Side-chain swaps in an antibody Fv modelled against TusD

The target was the sulfurtransferase complex subunit TusD from the Alteromonas/Salinimonas group.

Target sequence: MATYSVLVTTSPFDSSNARRAISFCTSAIELGDKIQQIFFYQAGVYHANALINPTNDEYNPYFQWCEIHQSAATRLWVCVTAAAKRGIMSKHEAAIAEKTQHNVVFPFEQVGLGEFFTELHQCDRLVQF

Starting Fv, with VH and VL each numbered sequentially: VH: QVQLVQSGAEVKKPGASVKVSCKASGYTYFYYPIHWVRQAPGQGLEWIGYITFLIGLKYYNQKFKNRVTMTRDTSTSTAYMELSRLRSEDTAVYYCARGEFGEETYGSYFGIWGQGTTLTVSS VL: DIQMTQSPSSLSASVGDRVTITCKASQSLSSFSTNYLNWYQQKPGKAPKLLIYAASTLQSGVPSRFSGSGSGTDFTLTISPVQAEDFATYYCQQTVNSPYTFGAGTKLELK

The predicted pose of the binder on its target:
């Protein structure tokens, strides 16, 4: 069975890429493949915003990523610098920036590109969305 | 009033099947996993598995893998657990429970429980 | 599968006492910098009630006389002071790995 790193660089609502990324991860898990990490970069960091509130209850990519994490203990990693620039911050990062609000909570975690490349070297394939 | 309401008690013969429902109310836009747990008379708690609501990802305790099926209907916020090829040792109270989200944990502690469904399997 | 060994299996206490219930896992419950250990209270004929999650986090609405501690493989539920309404059975649960498993329970009886 294959091991994957999944790189998400597009926003959750501006294209079909979020649906395709979630569908890929779901199918891989059902086939017994391993998702080593899901890394949110560039506009993809918006997926980690816990305040996402879509008007359609049937499509909620935030909670769908959370279901993927629960099912396979999948790492939902958010690039710390790309996220901070876009107003996507954990409590820790918000405190460093002297802000009192935050919008990233577990299971999303902020990490650097170093962690991404470390896990990538342990994977058979990289898929980008 | 967030609650989980289960279907009523069942009496079955060995070899039959049972399907228990668990209807969520008070949070129609919450997408929490539903876990199933059973308790035989005078015994402790035993986890059966879970289903996620949006995608429908499932995990079954290996003990039940070939006999349990979990489904959900997102339009009615209802989860189902079906147990087949019933044996007398399947006599128990069956609970559904909502997996909660915490600051450092996700979906893995059970803050809201259904009232339980009593299953009696006897010849 | 992770085995959860809970002790004692039963104990008696008076109102005002401090009681301690232990739970030992066959392997570490630590993942993502958190200990995946929960405590539940169950009274006869009722569903379990969550007391503590993540080893030490008190569930909303649970009295502060309940506390949890421990890490890795060794965990403790403490009730101090015991009240009349605390007569029940207590279960620990690990959720770090599937299948999720419970301890066998500890029955707290009032003297």

All structures and binding effects described here were computed, not measured.

The first variant put methionine in place of VH Glu103, in CDR-H3. It scored below the starting design, which remained the template. The glutamate had only grazed target Phe106, whereas methionine rested against target Val105. Elsewhere, however, VH Tyr50 lost its hydrogen bond to the backbone of target Gln70, and that loss may have outweighed the new nonpolar contact.

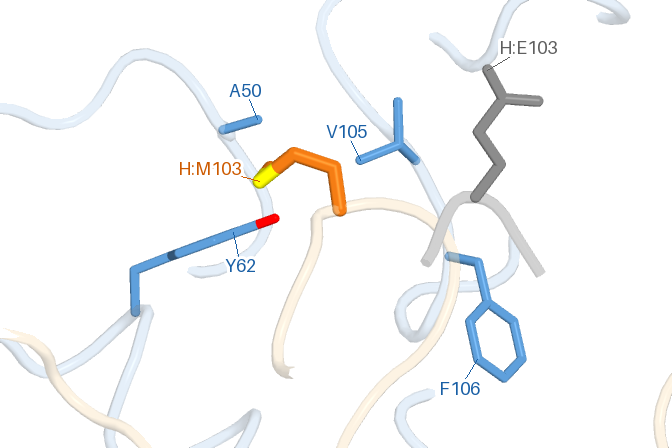
Methionine (orange) in place of VH Glu103 (gray), with target Ala50, Tyr62, Val105 and Phe106 (blue) and the old binder laid onto the new pose. Throughout, dashed lines are the polar contacts of just the one model drawn; the discussion ignores those that don't recur across predictions.

Next came serine in place of VH Thr52, in CDR-H2. The modelled interface deteriorated, and threonine stayed. Both side chains carry a hydroxyl, and both lay against target Glu67 and hydrogen-bonded to it. The differences were nearby: VH Pro33 and Tyr50 lost their contacts with target Gln70, and VH Leu57 moved from target Ser71 to Glu30. Threonine's extra methyl group may help hold the loop in shape.

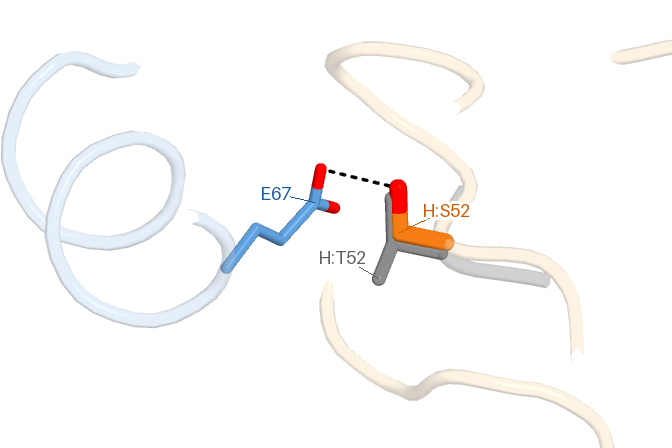
Serine in place of VH Thr52, with target Glu67.

With asparagine in place of VH Tyr32, in CDR-H1, the modelled interface improved, and this variant became the template. The tyrosine had made no consistent contact with the target, while asparagine lightly touched target Gln70. A small amide is a plausible neighbour for a glutamine, although so faint a contact hardly explains the gain by itself.

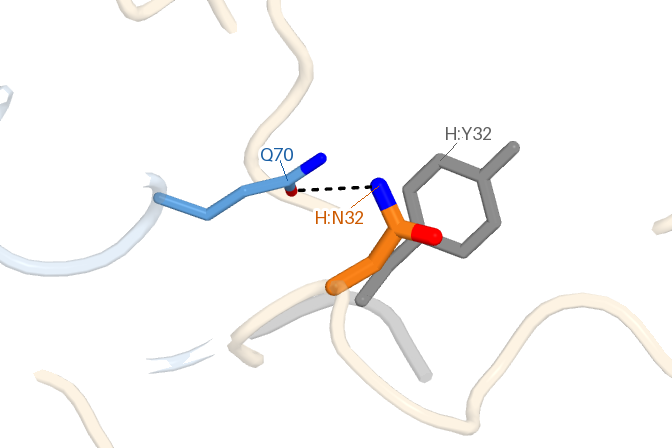
Asparagine in place of VH Tyr32, with target Gln70 and the old binder laid onto the new pose.

Leucine in place of VH Glu104, in CDR-H3, scored level with the new template and was not carried forward. Either side chain merely brushed target Phe106. Leucine can pair well with an aromatic ring, but here it apparently sat too far toward the edge of the interface to do so.

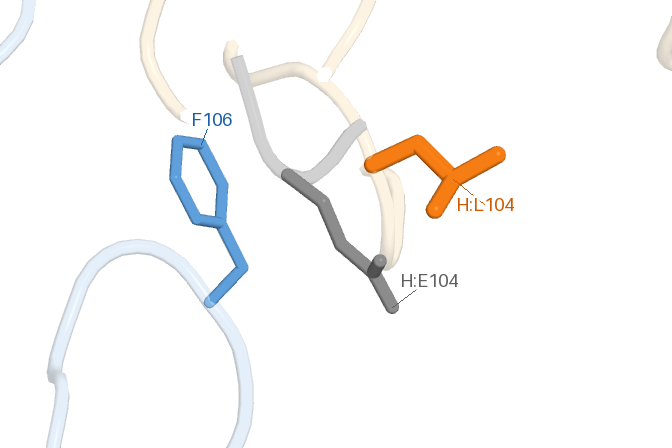
Leucine in place of VH Glu104, with target Phe106.

The following variant had arginine in place of VH Phe30, in CDR-H1. The swap was predicted to impair binding and was dropped. Phenylalanine had made marginal contact with target Glu67. Arginine might have paired with that acid, yet it found no stable partner on the target, and VH Tyr106 came away from target His69. An opposite charge nearby was not enough to produce a salt bridge.

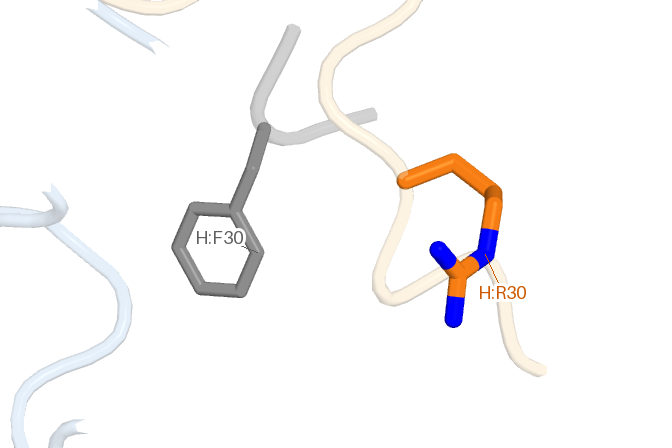
Arginine in place of VH Phe30, with the old binder laid onto the new pose and no target residue near enough to draw.

Phenylalanine in place of VH Glu100, in CDR-H3, scored far below the template and was set aside. The glutamate had just reached target Gln70, whereas the ring made no lasting target contact. In the other chain, VL Phe32 lost its packing against target Arg75. These changes seem small for so large a drop, which suggests that the bulky ring disturbed the shape of CDR-H3 or the way the Fv sat on the target.

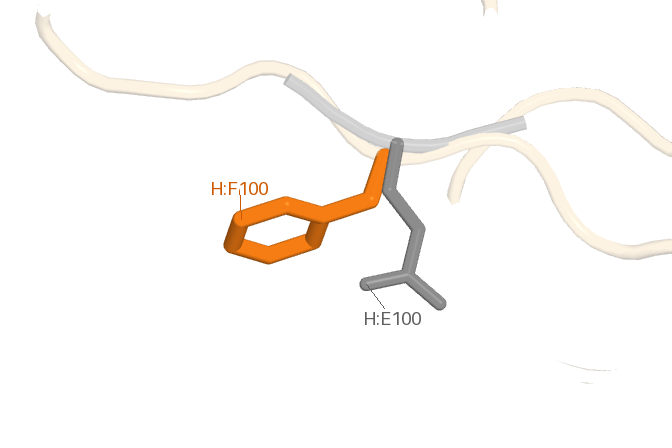
Phenylalanine in place of VH Glu100, with the old binder laid onto the new pose and no target residue near enough to draw.

Serine in place of VH Thr52 was then tried on the template carrying VH Asn32. The modelled interface deteriorated sharply, so threonine was retained. Serine again kept both the hydrogen bond and the packing with target Glu67, leaving the drop unexplained by contacts. Taken together, the two serine variants imply that the branched shape of threonine mattered as well as its hydroxyl.

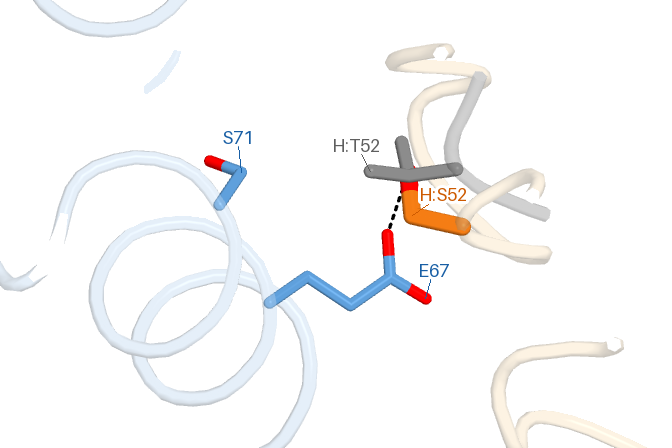
Serine in place of VH Thr52, with target Glu67 and Ser71.

Another swap put phenylalanine in place of VH Tyr31, in CDR-H1. It was predicted to impair binding, and the template stood. Tyrosine had lain along a target helix, against Phe63, Cys66, Glu67 and Gln70, but phenylalanine kept only target Phe63. Since the side chains differ by just a hydroxyl, that group probably helped seat the ring on this partly polar surface.

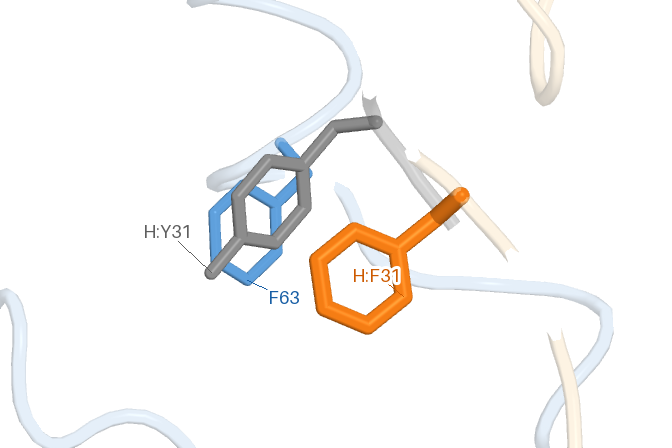
Phenylalanine in place of VH Tyr31, with target Phe63 and the old binder laid onto the new pose.

The variant with leucine in place of VH Gly56, in CDR-H2, scored far below the template and was discarded. Glycine had lightly touched target Glu30 and Glu67. With leucine, the Fv could not be placed on the target with confidence, so no new contacts could be trusted. Glycine fits tight spaces and allows backbone turns that other residues resist, and either property may have been needed here.

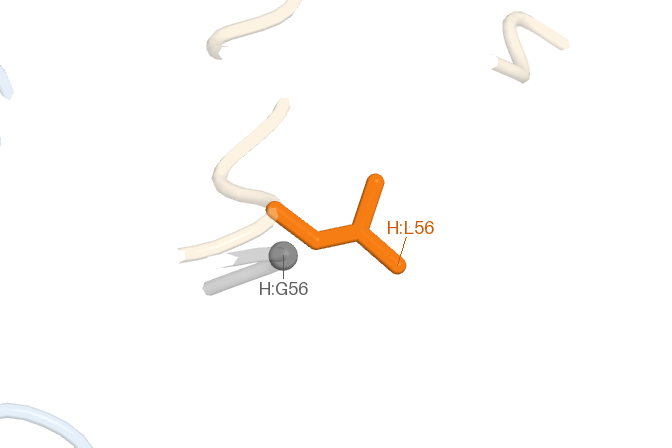
Leucine in place of VH Gly56, with no target residue near enough to draw.

Aspartate in place of VH Gly102, in CDR-H3, was predicted to improve binding and joined VH Asn32 in the template. Like the glycine, it only skimmed target Phe106, but the adjacent VH Glu103 now settled against that ring. The benefit may therefore have been indirect, with a less flexible residue steadying the loop and positioning its neighbour.

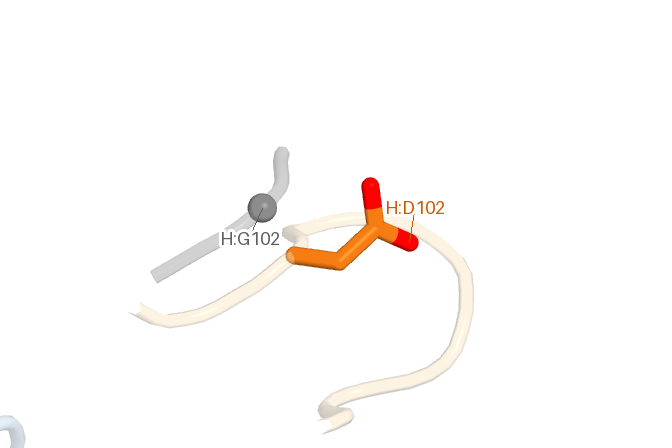
Aspartate in place of VH Gly102, with no target residue near enough to draw.

With glycine in place of VH Leu57, in CDR-H2, the modelled interface deteriorated severely, and leucine was kept. In the template, this leucine lay against Thr26, Ile29 and Glu30 on a target helix. Without it, the prediction gave no reliable arrangement of the complex. The swap removed a nonpolar surface suited to target Ile29 and probably loosened the loop as well.

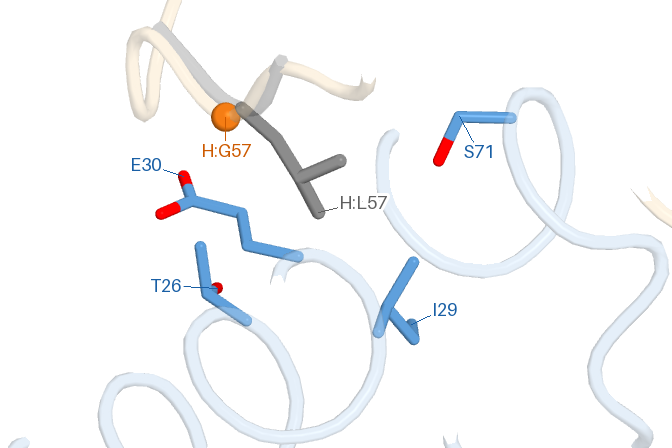
Glycine in place of VH Leu57, with target Thr26, Ile29, Glu30 and Ser71.

The next variant carried arginine in place of VL Phe32, in CDR-L1. It scored about the same as the template and was not adopted. Phenylalanine had rested on target Arg75, Trp77 and Glu119. Arginine hydrogen-bonded to the side chain and backbone of target Gln36 and formed a salt bridge with target Glu119. It also gave up target Trp77 and brought its positive charge close to target Arg75, while VH Phe101 lost its packing with target Gln70. The gains and costs seem to have cancelled.

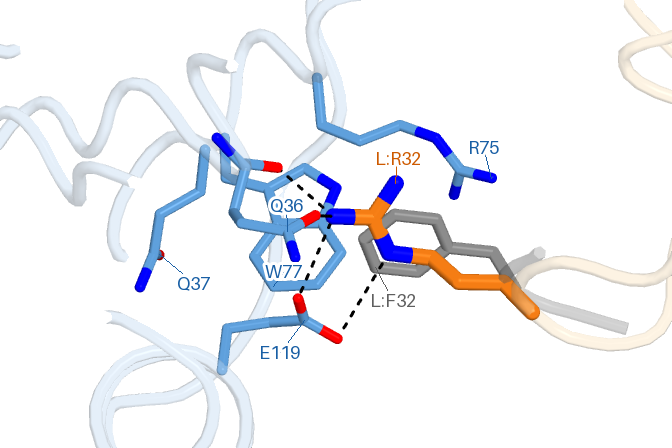
Arginine in place of VL Phe32, with target Gln36, Gln37, Arg75, Trp77 and Glu119.

Phenylalanine in place of VL Tyr36, also in CDR-L1, left predicted binding essentially unchanged, and the template kept its tyrosine. That residue had made glancing contact with target Ala73 and Arg75, and phenylalanine made none that persisted. The hydroxyl appeared to contribute little in this template.

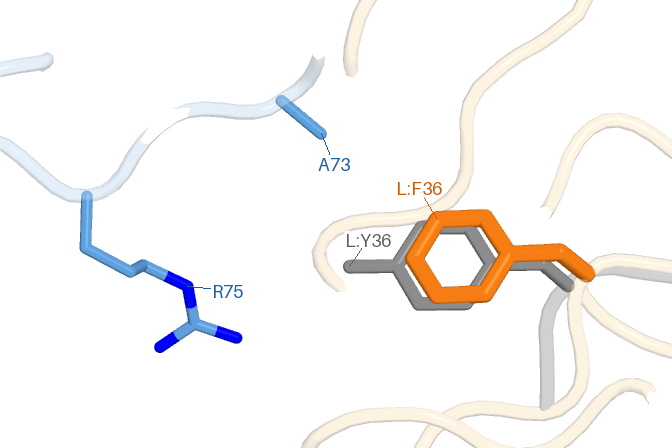
Phenylalanine in place of VL Tyr36, with target Ala73 and Arg75.

Valine was then put in place of VH Pro33, in CDR-H1. The modelled interface held about steady, and proline stayed. Valine preserved proline's packing against target Gln70 and also reached target Ser71, while the backbone of VH Gly99 gained a hydrogen bond to target Gln70. The contacts do not show why these additions brought no net benefit.

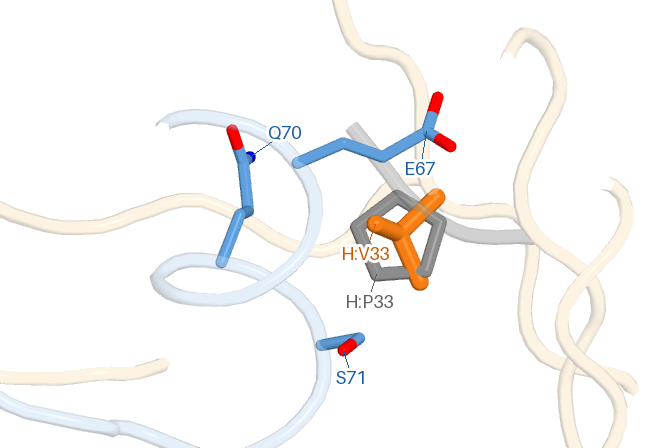
Valine in place of VH Pro33, with target Glu67, Gln70 and Ser71.

Threonine in place of VH Phe101, in CDR-H3, scored above the template and was carried forward. The ring had lain against target His69, Gln70, Ala73 and Phe106. Threonine let go of Phe106 but kept the rest, hydrogen-bonding to target His69 and Gln70 through its side chain and to Gln70 through its backbone. VL Tyr36 closed onto target Ala73, and VL Tyr100 took over from VH Tyr50 in hydrogen-bonding to the backbone of target Ser71. A small hydroxyl side chain probably suited this polar end of the helix because it could satisfy groups that the ring had only covered.

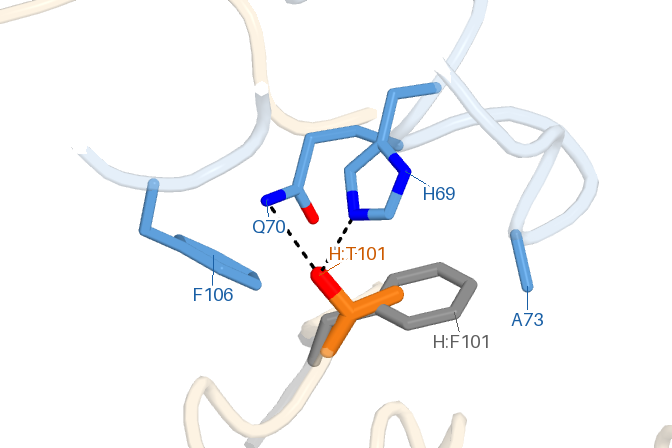
Threonine in place of VH Phe101, with target His69, Gln70, Ala73 and Phe106.

Histidine in place of VH Tyr31 made little difference to predicted binding, and the template was left as it was. Tyrosine had covered target Phe63, Cys66, Glu67 and Gln70, whereas histidine only grazed target Glu67, so the contacts do not account for the tie. Given the earlier drop with phenylalanine, a polar group on the ring may matter, though the two swaps were made on different templates.

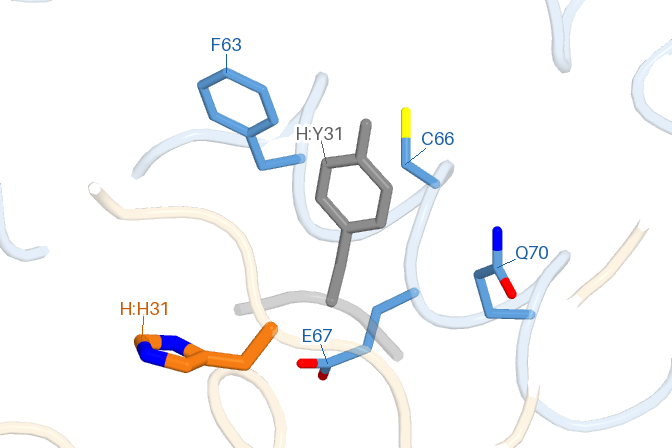
Histidine in place of VH Tyr31, with target Phe63, Cys66, Glu67 and Gln70.

The best design overall had asparagine in place of VH Tyr32, threonine in place of VH Phe101 and aspartate in place of VH Gly102. It scored far above the start, and its interface was predicted with confidence.

Final Fv: VH: QVQLVQSGAEVKKPGASVKVSCKASGYTYFYNPIHWVRQAPGQGLEWIGYITFLIGLKYYNQKFKNRVTMTRDTSTSTAYMELSRLRSEDTAVYYCARGETDEETYGSYFGIWGQGTTLTVSS VL: DIQMTQSPSSLSASVGDRVTITCKASQSLSSFSTNYLNWYQQKPGKAPKLLIYAASTLQSGVPSRFSGSGSGTDFTLTISPVQAEDFATYYCQQTVNSPYTFGAGTKLELK

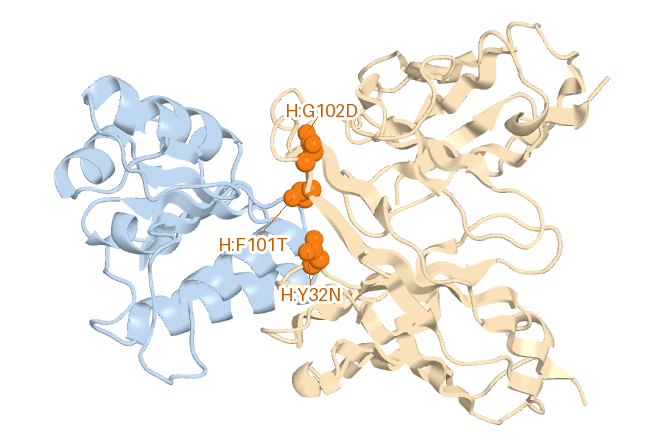
The whole final complex, with the target pale blue, the binder pale orange and the side chains that differ from the start as orange spheres.

Against this target, the predictions favored a binder that met the helical stretch from Phe63 to Ser71 with compact polar groups set among rings and nonpolar side chains. Target Gln70 was hydrogen-bonded by VH Asn32 and Thr101, with the threonine also engaging target His69. Target Glu67 was held by VH Thr52 and the backbone of VH Phe53, Leu54 and Ile55. Around these, the models favored a ring with a polar group at VH 31, phenylalanine over arginine at VH 30, glycine at VH 56 and leucine at VH 57, against target Thr26, Ile29 and Glu30. In CDR-H3 they preferred glutamate at VH 100 and aspartate at VH 102, perhaps for loop shape. Aromatic side chains covered the patch around target Arg75, with VH Tyr106 reaching target Phe106 and Glu109, and VL Phe32 reaching target Trp77 and Glu119.

The predictions argued against adding bulk at VH 56 or VH 100, trimming VH Thr52 or Leu57, or placing methionine at VH 103. They were indifferent to the swaps tried at VH 33, VH 104, VL 32 and VL 36, even where contacts were added, and they favored small polar residues over large rings at VH 32 and VH 101, beside target Gln70.